The starting design is a 116-residue nanobody, modelled with its CDR2 and CDR3 loops against the strands of its target, phosphoribosylpyrophosphate synthetase from Candidatus Muproteobacteria. Every structure and effect described here comes from computation, and none has been confirmed by experiment. Residues are numbered sequentially along each chain, not by an antibody scheme.

Target sequence: MDVMSVNRYETVTEAVQALKARGYAIAFEPVHAGLFDPQRGTIVDAPALQLVEFHRFEGETDPDDMAVIYVFEARDGRRGYVIDAYGPYADPLLGELLTRLGAGASP

Starting binder sequence: EVQLVESGGGLVQAGGSLGLSCSASGLTVSRYIMGWYRQAPGKQREFVARINLAGGTDYADTVKGRFTISRDNAKNTVYLQMNSLKPEDTAVYYCSSEGPLGGDYWGQGTLVTVSS

Predicted complex (target, then binder):
């Protein structure tokens, strides 16, 4: 029983299209302080972010095809996502951010 | 040690209702994507419902409008309310948890049988 990822989406492209339709349209970039919004040229600082969900894609053929989409909402209402590699090529800035958000996510 | 324990399965007549519970220990349900999957005899396990970290919900098309997932953070428990049950809903139902940095867990399952 190896259902480890979102079985609703088969590809990263399909998932991004669905996320955009739900209003998660900003392709954020991780930076030390939080997430950079390239459309506005501004950073959403980590305390203003909430991790909403994530979607893992484990690739059927090549470990280098493993990806994860993290979905975020900012306090100011901006909504977007970050695509990262899953496994040894994962972005360490994003991992550190997610750890900080886990500690800060308690109600 | 993480444990997910399902309860509430049983035999129910078509058109009836049944509520499932998933009690979690060793993790906090609001920090994970919590979900329900099911596996009918001779079929692959399929997605039923999930609730994300923000409380947003998502459902398989075959159960949308009939099933409701919910979460009680104080009890560290996730629920699946199943209404208007059909014989094709017969399956073993599994609670799941998926963490943002890994740490995925499954329960042992609870059997739901819907009779005509």
């Amino acid at each position: 029983m190896d259902v480890m990822s979102v079985n609703r989406y088969e590809t990263v492209t399909e998932a991004v299209q669905a996320l955009k339709a739900r209003g998660y349209a900003i392709a954020f970039e991780p930076v030390h302080a939080g997430l950079f919004d390239p459309q506005r040229g501004t950073i959403v600082d980590a305390p203003a972010l909430q991790l909403v969900e994530f979607h893992r894609f484990e690739g059927e053929t090549d470990p280098d095809d493993m990806a994860v989409i993290y979905v975020f909402e900012a306090r100011d209402g901006r909504r977007g996502y970050v695509i990262d590699a899953y496994g040894p090529y994962a972005d360490p800035l994003l991992g550190e951010l997610l750890t900080r958000l886990g500690a800060g996510a308690s109600p | 040690e993480v444990q997910l324990v399902e309860s509430g399965g049983g035999l129910v007549q078509a058109g009836g209702s049944l509520g499932l519970s998933c009690s979690a220990s060793g993790l906090t349900v609001s920090r994970y994507i919590m979900g329900w999957y099911r596996q009918a005899p001779g079929k692959q396990r399929e997605f039923v419902a999930r609730i994300n970290l923000a409380g947003g919900t998502d459902y398989a098309d075959t159960v949308k409008g009939r099933f409701t997932i919910s979460r009680d953070n104080a009890k560290n428990t996730v629920y699946l309310q199943m209404n208007s049950l059909k014989p094709e809903d017969t399956a073993v139902y599994y609670c799941s948890s998926e963490g943002p940095l890994g740490g995925d867990y499954w329960g042992q399952g609870t059997l739901v049988t819907v009779s005509s």

In CDR2, binder L53 pairs backbone to backbone with target V52, N52 hydrogen-bonds to target E53, and D58 forms a salt bridge with target R8. In CDR3, binder E98 and D104 both form salt bridges with target R56, while P100 rests against target L51, F54 and Y70. From CDR1, binder I33 lies against target E53 and F54, and R31 hydrogen-bonds to the target's C-terminal tail. Framework residues meet its N-terminus.

Each mutant is built on the baseline, the best design so far, and compared with it. Edits always refer to the binder.

Y59→E/G99→F has a lower predicted affinity than the baseline. Binder Y59 has no steady contact, and the glutamate only grazes target R8. At 99, phenylalanine keeps the backbone hydrogen bond to target R56 and adds contact with target S106. Other contacts appear too, but binder R31 loses its bond to the backbone of target G102. The new ring may disturb the tail, though the two edits cannot be separated.

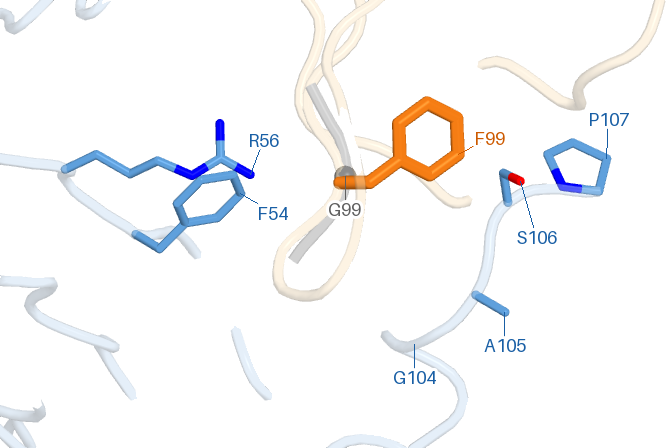
G99→F near target F54, R56 and G104 to P107, with the old side chain gray, the new one orange and target residues blue. These views use one predicted model apiece and draw its polar contacts as dashes; the text goes by what most predictions agree on, which may be fewer bonds.

Under Y59→F/L101→I, the interface is expected to become weaker. Phenylalanine at 59 merely brushes target R8. Binder L101 sits against L98 on a target helix, whereas isoleucine only skims that residue and target Y70. Isoleucine branches closer to the backbone and may fit less well, although the other edit could contribute.

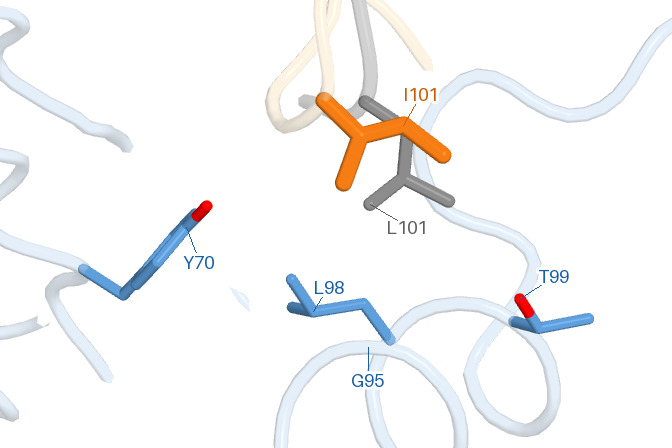
L101→I with target Y70, G95, L98 and T99.

For L53→I/E98→D, the predicted change in binding is a large decrease. The mutant cannot be placed reliably, so we have only the old contacts to reason from. Binder L53 lies against target L51 and V52 and pairs with that strand, while E98 reaches target R56. Altered branching or a shorter acid could upset either site.

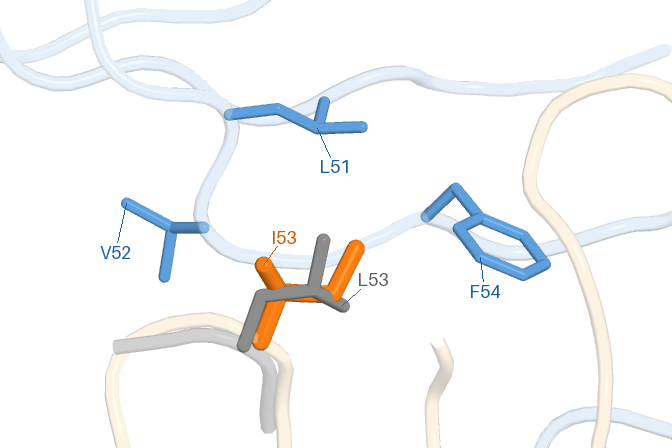
L53→I with target L51, V52 and F54.

According to the prediction, D58→E/E98→M makes the binder better at holding the target. Position 58 keeps its salt bridge to target R8, and binder K64 no longer sits close to that like charge. Methionine at 98 gives up the salt bridge to target R56 but still lies against F54 and R56, and now reaches target M4 and S5. A flexible, nonpolar chain plausibly suits this partly greasy site, especially as binder D104 still pairs with the arginine. Both edits enter the baseline.

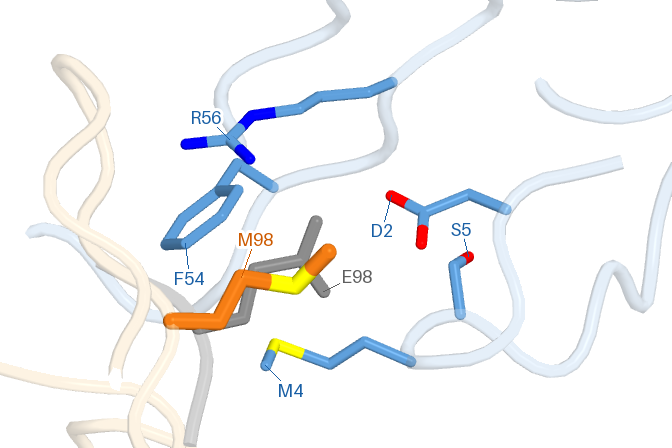
E98→M with target D2, M4, S5, F54 and R56.

In this binder, E58→D does not appreciably alter predicted binding. Either acid bridges to target R8. Binder K64 returns to the vicinity of that arginine, and binder R45 gains a salt bridge to target D2. Because this reversal leaves only the methionine edit in place, it points to E98→M as the source of the previous gain. The baseline keeps E58.

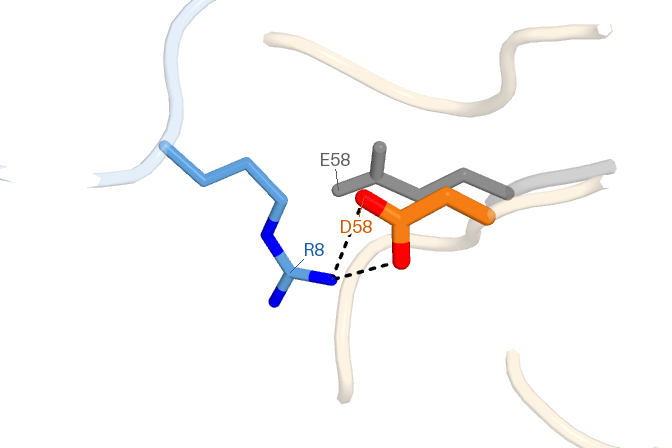
E58→D with target R8.

After A54→N, the modelled binder holds the target more loosely than the baseline does. Both side chains touch target V52. Binder Y37 and R50 find new contacts, but binder N52 loses its contact with target V52, and M98 slips off target M4 and S5. A larger, polar group beside the paired strand may nudge the binder out of its seat.

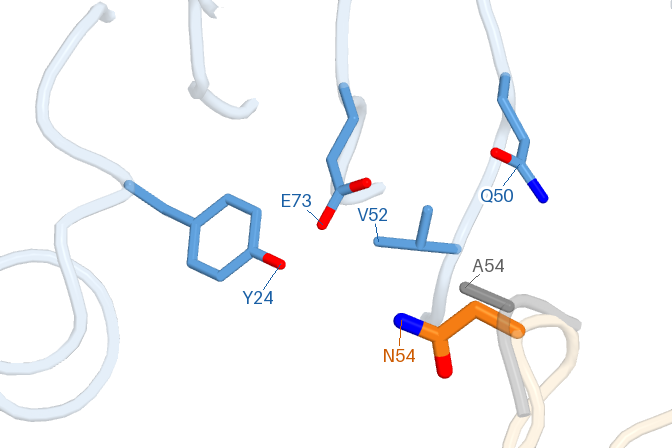
A54→N with target Y24, Q50, V52 and E73.

Y105→R has a higher predicted affinity than the baseline. Tyrosine and arginine alike only graze target M4, and the one other change is that binder M98 loses touch with target S5. The contacts do not explain this gain. R105 joins E58 and M98 in the baseline.

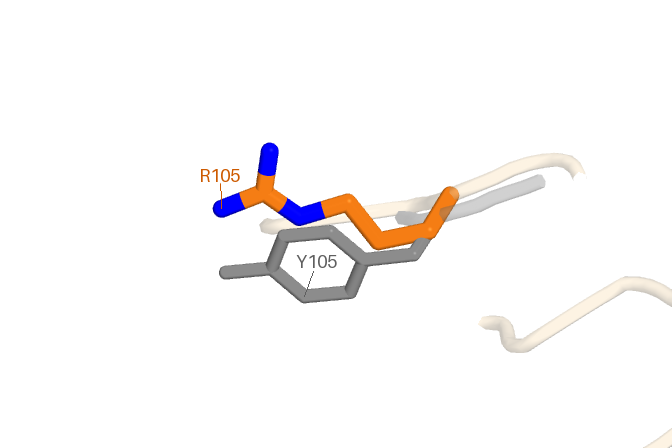
Y105→R, with no target residue close enough to be drawn.

Under A54→R, the interface is expected to become much weaker. Locally the arginine looks attractive: it retains alanine's contact with target V52, hydrogen-bonds to target Q50 and forms a salt bridge with target E73. Across the interface, however, binder S96 and M98 lose target M4, and binder R45 loses target V3. As with asparagine, extra bulk here seems to cost contact with the N-terminal helix. A new salt bridge has to be weighed against what moves elsewhere.

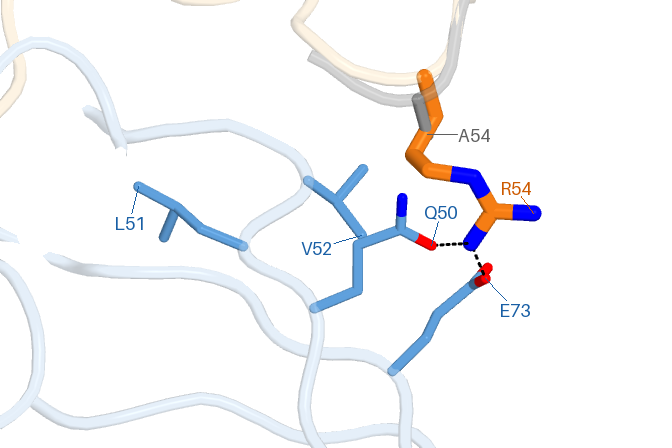
A54→R with target Q50, L51, V52 and E73.

For Y32→F/S96→T, the predicted change in binding is a decrease. Phenylalanine stays against target G104 but lacks the hydroxyl with which binder Y32 bonds to that residue's backbone. Threonine fails to keep serine's contact with target M4, and binder R45 and W106 both lose target V3. Both ends of the target lose contacts, and either edit could be responsible for the drop.

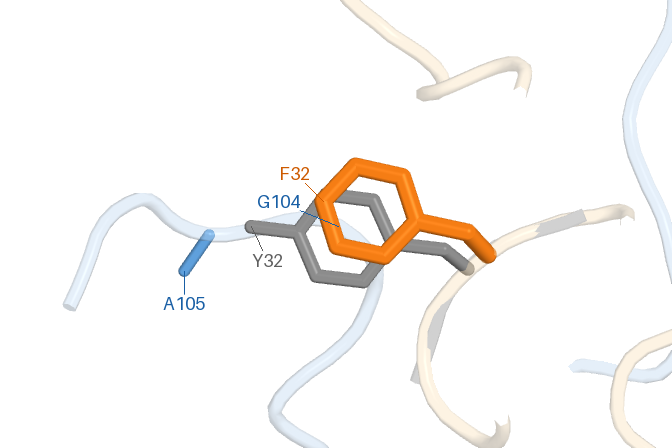
Y32→F with target G104 and A105.

According to the prediction, R31→Q/P100→N makes the binder far worse at holding the target. No dependable pose emerges. In the baseline, binder R31 hydrogen-bonds to the backbone of target G102 and G104, while P100 nestles among target L51, F54, Y70, A103 and G104. Replacing a rigid, nonpolar ring with a polar amide probably suits that pocket poorly, but the loss of the arginine may matter too.

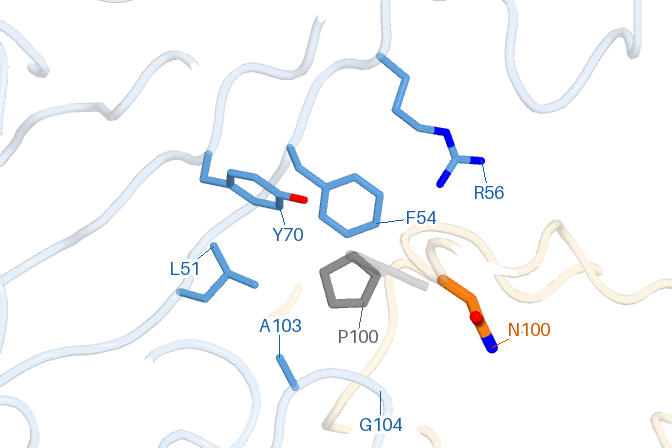
P100→N laid onto the earlier design's pose, with target L51, F54, R56, Y70, A103 and G104.

In this binder, D104→L sharply reduces predicted binding. The complex no longer settles into a trustworthy arrangement. Binder D104 touches target M4 and, with methionine at 98, supplies the remaining salt bridge to target R56. Leucine has a similar shape but no charge, so it likely leaves the arginine without a partner. Here a single edit accounts for the effect.

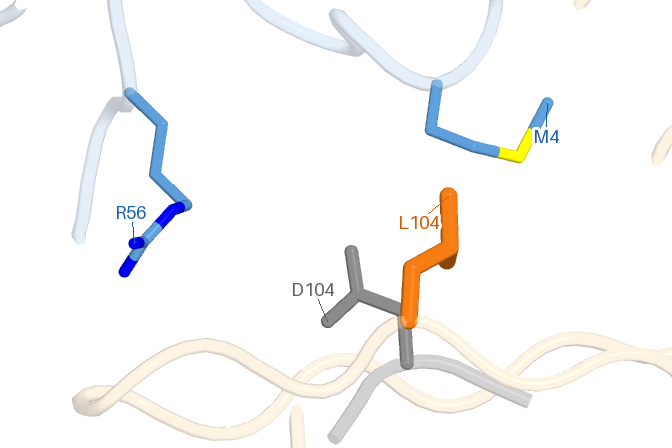
D104→L with target M4 and R56.

After S96→M/G102→N, the modelled binder holds the target more loosely than the baseline does. Binder G102 only skirts target R56 and Y86, whereas asparagine makes a backbone hydrogen bond to R56. Methionine at 96 meets target V6 in place of M4. Binder M98 and D104 also lose target M4, and binder R45 shifts onto it from V3. As in the threonine mutant, a larger residue at 96 accompanies a rearranged N-terminal contact, though neither mutant isolates it.

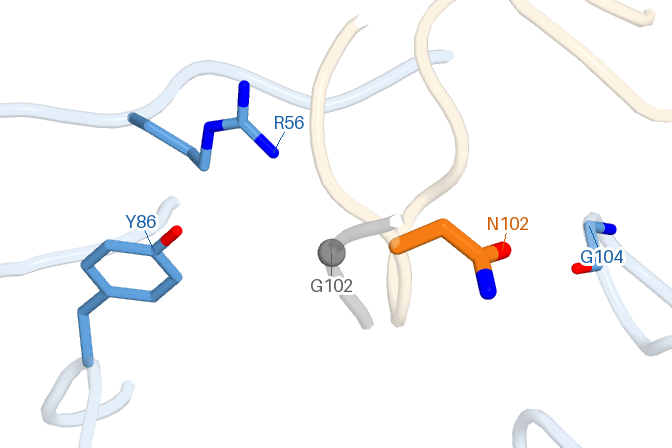
Binder G102→N with target R56, Y86 and G104.

L27→I/S97→K has a much lower predicted affinity than the baseline. The original residues only brush target P107 and M4, respectively, and neither replacement makes steady contact. Yet the whole pose shifts: binder Y32 loses its bond to target G104, I33 loses target E53, and Y37 loses target M4. Residues that hardly meet the target may still shape the loops that do.

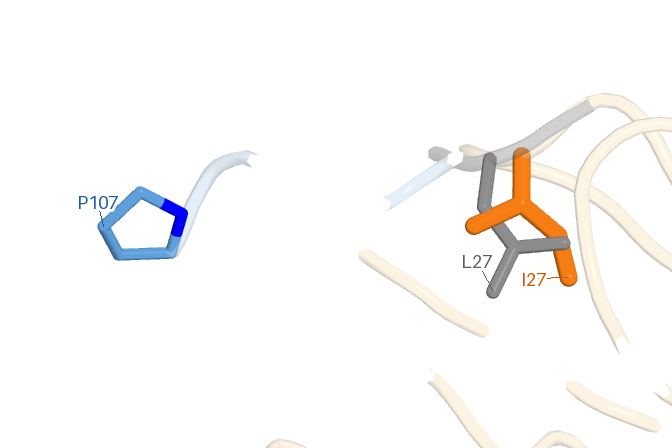
L27→I with target P107.

Under I33→V/D104→E, the interface is expected to become much weaker. Both edits look conservative, yet the pose is too uncertain to read. Valine shortens the side chain that lies against target E53 and F54, while glutamate lengthens the acid that pairs with target R56. Charge alone may be insufficient at 104, but the valine prevents a firm conclusion.

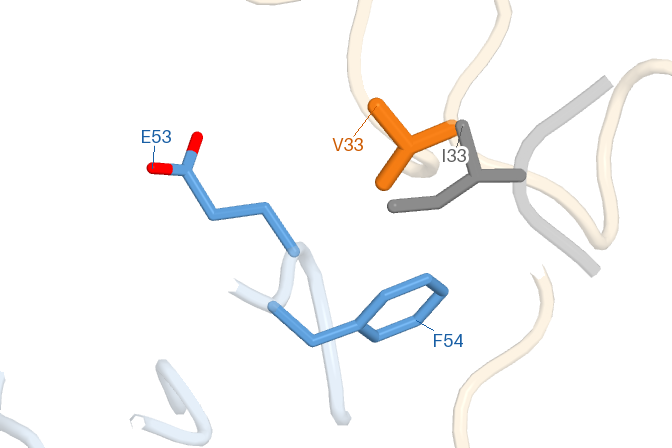
I33→V with target E53 and F54.

For R31→D/M98→E, the predicted change in binding is a decrease. Aspartate keeps the backbone pairing with target G104 and touches target A103, but loses arginine's hold on target G102. Glutamate at 98 retains target F54 and hydrogen-bonds to target S5, yet gives up M4 and R56 without recovering its original salt bridge. This agrees with the earlier preference for methionine, although the edit at 31 may share the cost.

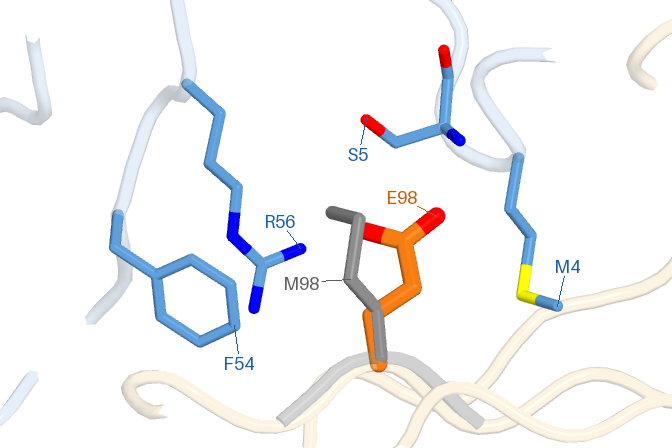
M98→E with target M4, S5, F54 and R56.

According to the prediction, R31→V/I33→Y makes the binder far worse at holding the target. Tyrosine keeps isoleucine's contacts with target E53 and F54, reaches target V6 and bonds to the F54 backbone. Valine touches target G102 and A103 but makes none of R31's hydrogen bonds, and binder Y32 loses target G104 altogether. The loosened hold on the tail plausibly outweighs the new contacts, whichever edit causes it.

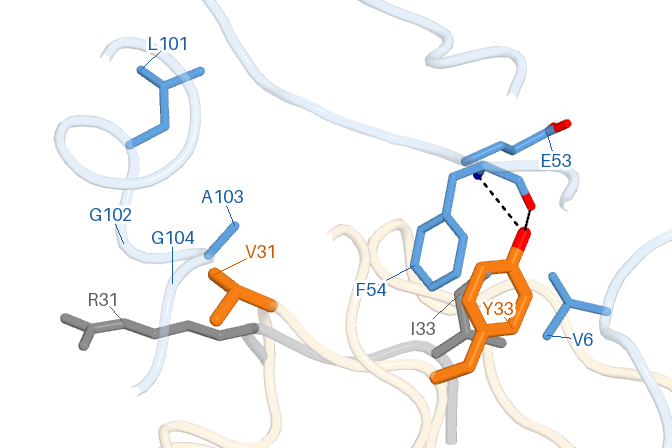
R31→V/I33→Y with target V6, E53, F54, G102, A103 and G104, and the residue L101.

The best design overall carries D58→E/E98→M/Y105→R. It is predicted to bind better than the start, and its modelled interface is moderately confident.

Final binder sequence: EVQLVESGGGLVQAGGSLGLSCSASGLTVSRYIMGWYRQAPGKQREFVARINLAGGTEYADTVKGRFTISRDNAKNTVYLQMNSLKPEDTAVYYCSSMGPLGGDRWGQGTLVTVSS

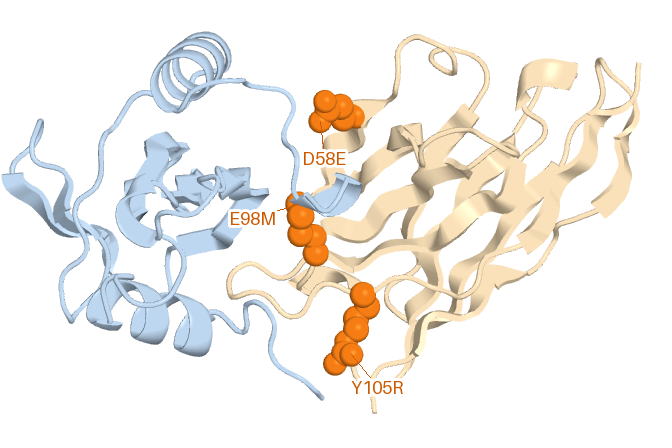
The whole final complex, with the target pale blue, the binder pale orange and side chains that differ from the start as orange spheres.

What does this target want from a binder? The clearest preferences in the predictions are for a flexible, nonpolar methionine at binder 98, spanning target M4, F54 and R56, and for aspartate at 104 to pair with R56. They favor a small alanine at 54 beside target V52, and accept either acid at 58 opposite target R8. Arginine is favored over tyrosine at 105, for reasons the contacts leave open.

With less certainty, because these positions change only in pairs, the predictions favor keeping binder L53 along the target strand, I33 against target E53 and F54, P100 in its nonpolar pocket and L101 against the helix. They also favor R31 and Y32 for hydrogen bonds to the tail's backbone, and small serines at 96 and 97. They argue against adding bulk at 54, removing the charge at 104, and gaining a local contact at the cost of the hold on the target's N-terminal helix or C-terminal tail.